User: The target is an XRE family transcriptional regulator from Burkholderia gladioli.

Target sequence: MVRNCAFLESALARLEQDKGYLRQVAADSGVPYSTLSKLTARCVTNPHVETVQALHDYYDARDRGEFAVPGVPPHY

Starting nanobody, numbered sequentially along the chain: QVQLVESGGGLVQPGGSLRLSCAASGFSIRNFDMNWYRQVPGQGLEWVTSIDDEGDTLYADSVKGRFTVSRDNPKSTVSLQMNSLKPEDTGVYYCMAQSVDDPYDVHWGQGTQVTVSS

The two are predicted to dock like this:
């Protein structure tokens, strides 16, 4: 399942960038927060294909500007 | 009015410890995930650790085993115990709260300076 490993790993790499914003990712992607939390903690090694697909669809849509990117401190 | 205020920053020698506190006012942290970020000189904003509304924690690899985050919901405070501090831990530490019920309801503190210098 080499293709499935690359598909999962690319989604996880994006999710790692958003660890402080998992609630926003959950709301926008439709993936439950508890699922995202376990993925980032590496507690789940073989998630459902629907979950990984939902993350890919979310990040593709966010890259097209359809969702807000995570924010920064107001005085940053 | 909603406010987060960090405290406990300061100057410490390498290998030392500091305990940061984040006090919330104007809202209950019970339904919020609480986060610590830092801005390291010459770099952007870096996520450090999170503690969700149920008390589950996540840590950046660079701090795992050295930092411990905790929350006290009755006191509306979050703490960050920082042990075995290194010069690369130097930065401005920000507390951030994100609502479980409305993830766009986000509050930031003004930051507290941590300096680790030999």
């Amino acid at each position: 399942m080499v293709r499935n490993c690359a598909f999962l790993e690319s989604a996880l790499a994006r999710l790692e960038q958003d660890k402080g914003y998992l609630r926003q990712v959950a709301a926008d992607s439709g993936v439950p927060y508890s699922t995202l939390s376990k993925l980032t903690a590496r507690c789940v090694t073989n998630p459902h294909v629907e979950t990984v697909q939902a993350l890919h669809d979310y990040y593709d849509a966010r890259d097209r500007g359809e969702f807000a990117v995570p924010g920064v401190p107001p005085h940053y | 009015q909603v406010q987060l205020v960090e405290s406990g920053g300061g100057l410490v020698q390498p290998g030392g410890s500091l305990r940061l506190s984040c006090a919330a006012s104007g809202f209950s942290i019970r339904n919020f995930d609480m986060n610590w970020y830092r801005q390291v000189p010459g770099q952007g904003l870096e996520w450090v650790t999170s503690i969700d509304d149920e008390g589950d924690t996540l840590y950046a690899d660079s701090v795992k085993g050295r930092f411990t985050v905790s929350r006290d919901n009755p006191k509306s405070t979050v703490s960050l115990q920082m042990n075995s501090l290194k010069p690369e831990d130097t930065g401005v530490y920000y507390c951030m709260a994100q609502s479980v019920d409305d993830p766009y309801d986000v509050h930031w503190g003004q930051g507290t300076q941590v300096t680790v210098s030999s």

Model: All structures and binding effects here are computational inferences, not observations.

User: If Y104→F in the binder's CDR3 were the only difference from the starting design, would binding remain the same?

Model: No, it is predicted to decrease sharply. Y104 rests against target Q24 and hydrogen-bonds to target D28. Phenylalanine lacks the hydroxyl for that bond, which may explain why no reliable binding pose emerges.

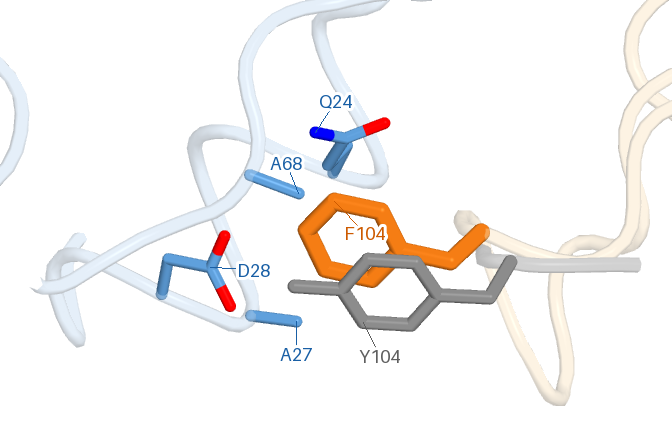
Y104→F overlaid on the earlier pose near Q24, A27 and D28, with the old side chain gray, the new one orange and target residues blue. In every panel, a dashed line is a polar contact in that particular model; the text goes by what most predictions agree on, which may be fewer bonds.

User: Compared with the running best, does D52→H plus Y59→S, both in CDR2, improve binding?

Model: No, predicted binding declines. D52 hydrogen-bonds to target Y33, while Y59 only grazes target K19. The mutant has no dependable pose, and the two mutations' effects cannot be separated.

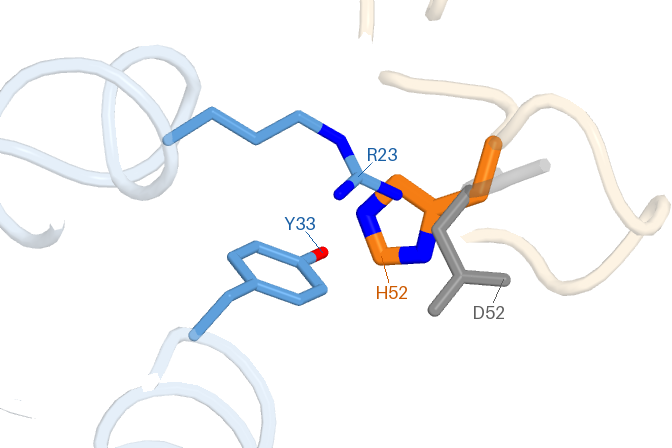
D52→H near target R23 and Y33.

User: Does F32→A in CDR1 help or hurt?

Model: It is predicted to help, and this mutant becomes the running best. Neither side chain makes lasting contact with the target, and binder Y94 loses its packing against target P73, so the contacts don't explain the gain.

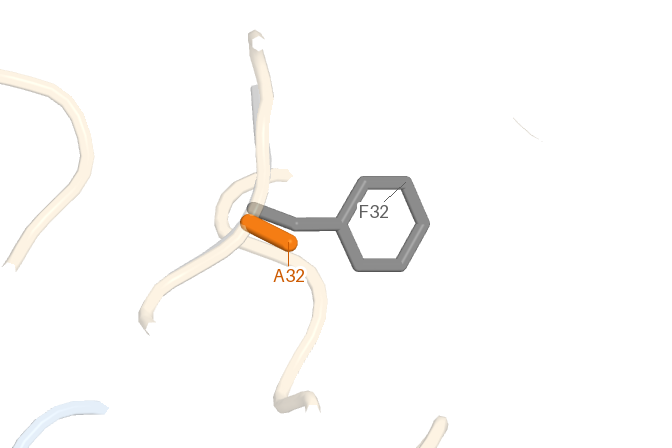
F32→A, with no target residue close enough to draw.

User: Should Y104→W go into the affinity-maturation round?

Model: No; it seems to undermine predicted binding severely, leaving no trustworthy pose. Tryptophan can donate a hydrogen bond, but its larger ring may not fit against target Q24 while reaching D28 as tyrosine does.

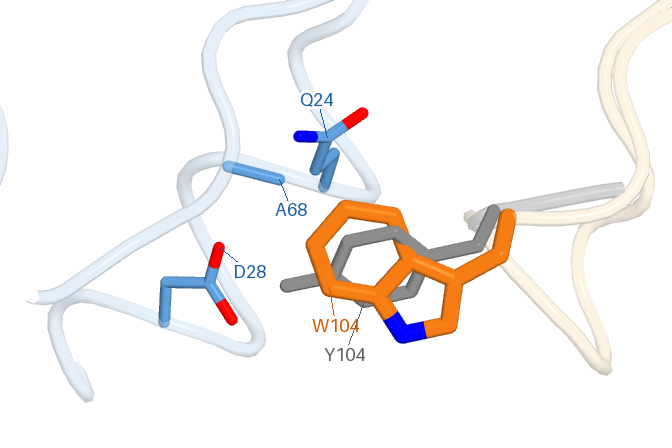
Y104→W overlaid on the earlier pose near target Q24, D28 and A68.

User: Does N35→R in CDR1, with S50→T in CDR2, make the association less stable?

Model: Yes, much less stable in the prediction, with no convincing pose. N35 lies against target G20, and S50 brushes target K19 and G20. Larger side chains may crowd this close approach, though neither mutation can be blamed individually.

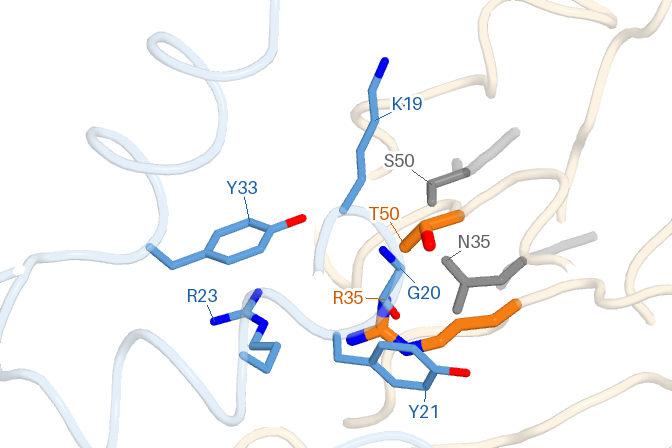
N35→R and S50→T near target K19, G20 and Y21.

User: If D33→E in CDR1 were the only change, would binding hold steady?

Model: No, it is expected to drop steeply. D33 packs against target R23 and forms a salt bridge with it. Glutamate keeps the charge yet yields no reliable pose, suggesting that side-chain length matters too.

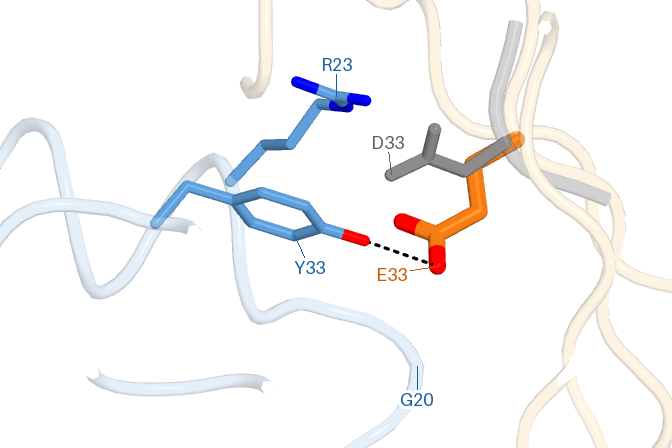
D33→E near target G20, R23 and Y33.

User: Does the mutant with Q98→L and D102→N, both in CDR3, bind better than the running best?

Model: Yes, predicted binding improves, and both mutations join F32→A in the running best. Leucine keeps glutamine's packing against target Y21 and R23 but gives up its hydrogen bond to the R23 backbone. Position 102 makes no steady contact either way, while binder P103 gains a backbone hydrogen bond to target Q24. A nonpolar side chain may suit the Y21 ring, but the credit belongs to the pair.

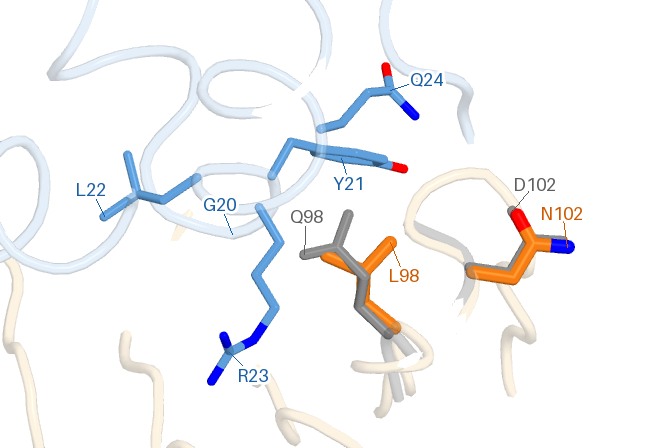
Q98→L and D102→N, with target Y21, R23 and Q24.

User: Does D33→R help or hurt?

Model: It hurts badly in the prediction, and no credible pose remains. The salt-bridge partner of target R23 becomes another positive charge, which would likely repel it.

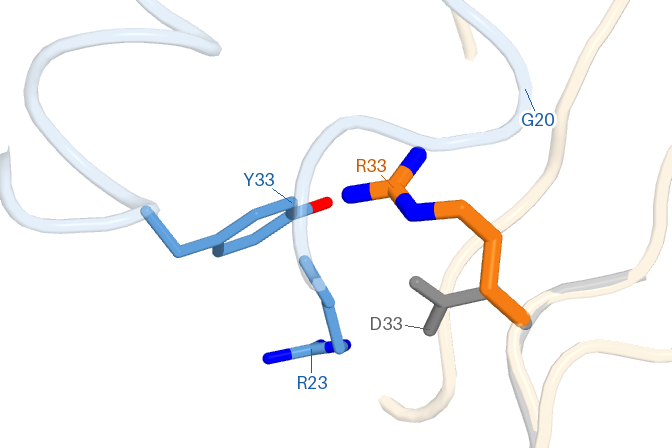
D33→R overlaid on the earlier pose near target G20, R23 and Y33.

User: Should M96→Y in CDR3 go forward for maturation?

Model: No; predicted binding suffers greatly. Tyrosine packs against target Y21 as methionine does, and binder Y37 and L98 gain contacts with target Y21 and Q24, respectively. However, binder V106 leaves Y21, and framework Q39 and L45 lose their hydrogen bonds to target Y76. The bulkier ring may shift the binder's seating.

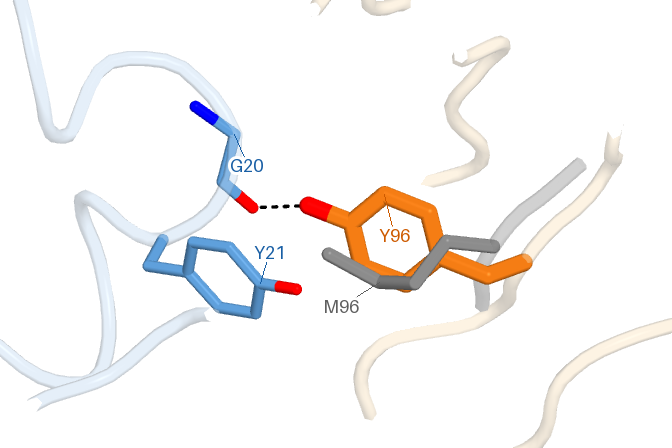
M96→Y near target G20 and Y21.

User: Does Y104→M with V106→Y, both in CDR3, destabilize the association?

Model: Yes, the modelled association becomes less stable. Methionine still touches target Q24 but loses tyrosine's packing and hydrogen bond with D28. Y106 keeps valine's contact with target Y21 and adds packing and a hydrogen bond to the G71 backbone, while binder P103 loses its bond to Q24. The losses seem to outweigh the gains, though neither mutation is isolated.

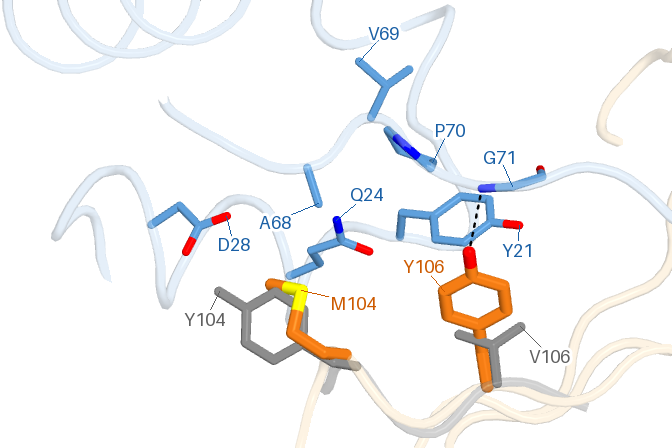
Y104→M and V106→Y near target Y21, Q24, D28 and G71.

User: With only P103→S in CDR3, would binding stay the same?

Model: No, it is predicted to decrease. Proline nestles against target R23 and Q24, with a backbone hydrogen bond to Q24; serine holds no steady contact. Binder Y104 picks up target A27, but binder N35 and L45 lose hold of target G20 and Y76, respectively. Proline's rigid ring may keep the loop in place.

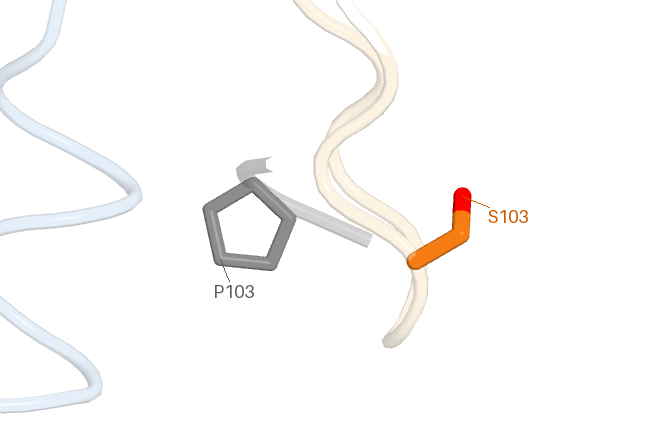
P103→S, with the old binder overlaid on the new pose and no target residue close enough to draw.

User: Does D52→S in CDR2 with P103→T in CDR3 improve on the running best?

Model: No, computed binding declines sharply. S52 only skims target R23 and Y33, losing aspartate's hydrogen bond to Y33, and T103 gives up proline's contacts. Binder Y104 now packs against target R23 and A27 but lets go of D28. Both CDRs probably loosen, though each mutation's share is unknown.

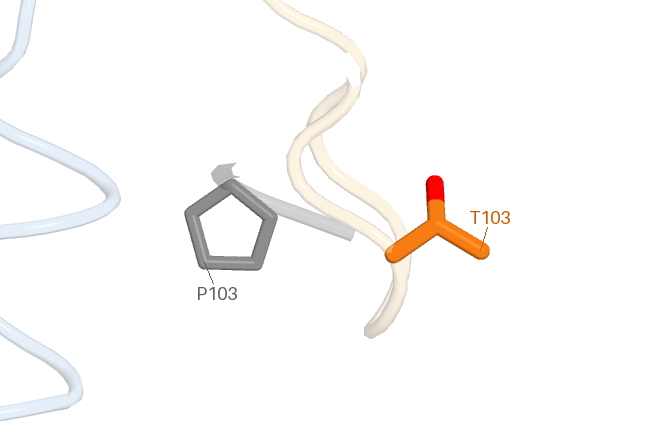
P103→T, with the old binder overlaid on the new pose and no target residue close enough to draw.

User: Does D33→G help or hurt?

Model: It is predicted to hurt greatly. Without a side chain, both the packing and the salt bridge with target R23 disappear. Alongside glutamate and arginine, this suggests the position needs a short, acidic residue.

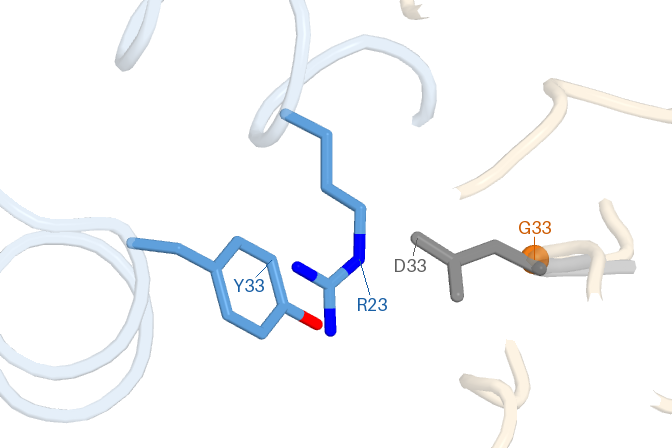
D33→G near target R23 and Y33.

User: Should Y104→H go into the maturation round?

Model: Yes; it seems to boost predicted binding, and it joins the running best. Histidine keeps the contact with target Q24 and the hydrogen bond to D28, though it no longer packs against D28. A compact donor may fit best here: phenylalanine and methionine cannot make that bond, and tryptophan is bulkier. The contacts alone don't explain its edge over tyrosine.

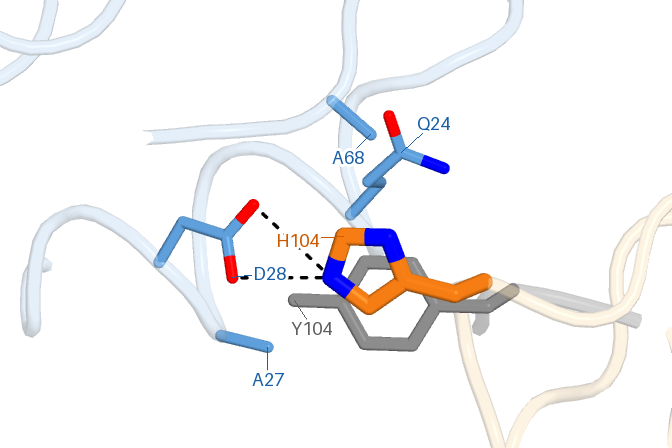
Y104→H near target Q24, A27 and D28.

User: Does D101→E in CDR3 make the association less stable?

Model: No, predicted stability is about the same, so the running best keeps D101. The charge is unchanged, and neither side chain steadily engages the target.

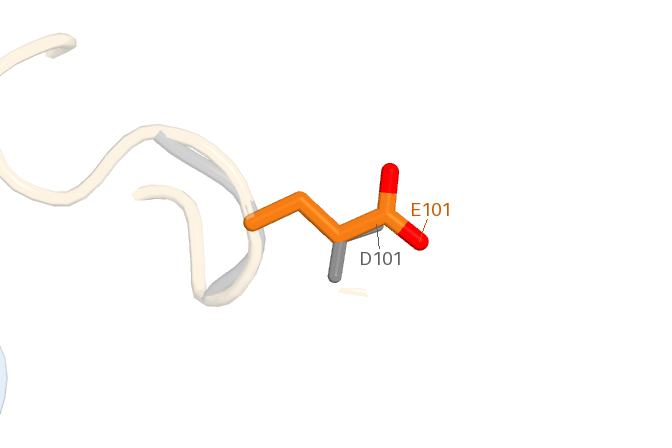
D101→E, with no target residue close enough to draw.

User: If N31→D in CDR1 were the only difference, would binding remain the same?

Model: Yes, it is expected to stay about the same, and N31 is retained. Neither residue makes persistent target contact, so the added charge apparently finds no partner.

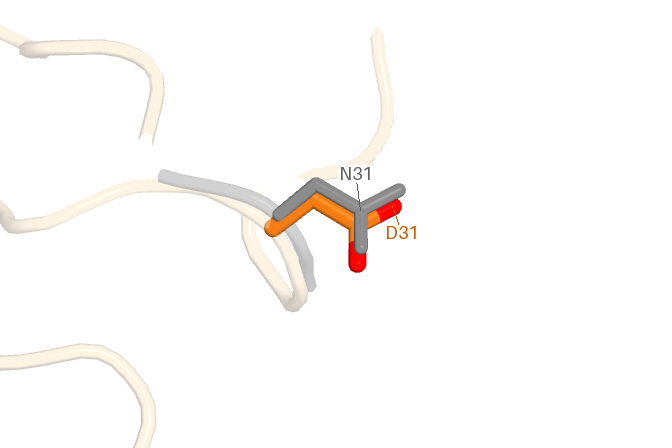
N31→D, with no target residue close enough to draw.

User: Which design is best overall, and what does this target want?

Model: The best carries F32→A, Q98→L, D102→N and Y104→H. It has a confidently modelled interface and is predicted to bind far better than the start.

Final sequence: QVQLVESGGGLVQPGGSLRLSCAASGFSIRNADMNWYRQVPGQGLEWVTSIDDEGDTLYADSVKGRFTVSRDNPKSTVSLQMNSLKPEDTGVYYCMALSVDNPHDVHWGQGTQVTVSS

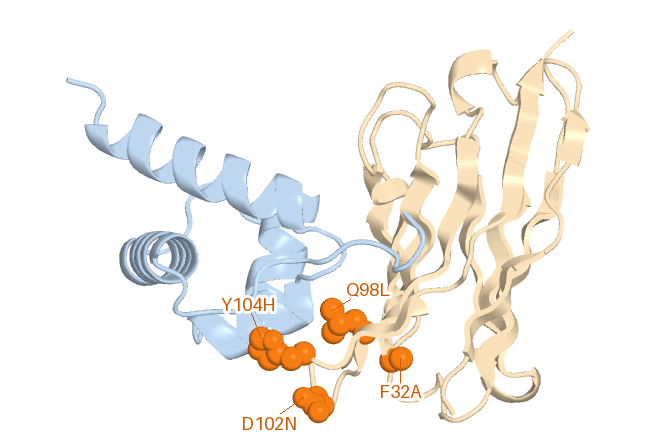
The final complex, with the target pale blue, the binder pale orange and side chains that differ from the start as orange spheres.

The predictions favor surrounding target R23 with salt bridges from binder D33 and D53 and packing from L98, V100 and P103. Position 33 prefers aspartate specifically, and 103 prefers proline. At 104, they favor a modestly sized hydrogen-bond donor for target D28, histidine above tyrosine. Target Y21 appears to suit nonpolar, nonaromatic M96 and L98, although leucine appears only together with N102.

Binder D52's bond to target Y33 and N35's fit against target G20 look worth keeping, on evidence from paired mutations only. Framework Q39, L45, Y94 and W108 hold the target's tail between V72 and Y76, but are not tested directly. Away from the contacts, alanine is favored at 32, while the mild changes at 31 and 101 matter little.

The predictions argue against lengthening, reversing or removing D33's side chain, putting tyrosine at 96, replacing P103 with small polar residues, or giving 104 a ring that is oversized or cannot hydrogen-bond.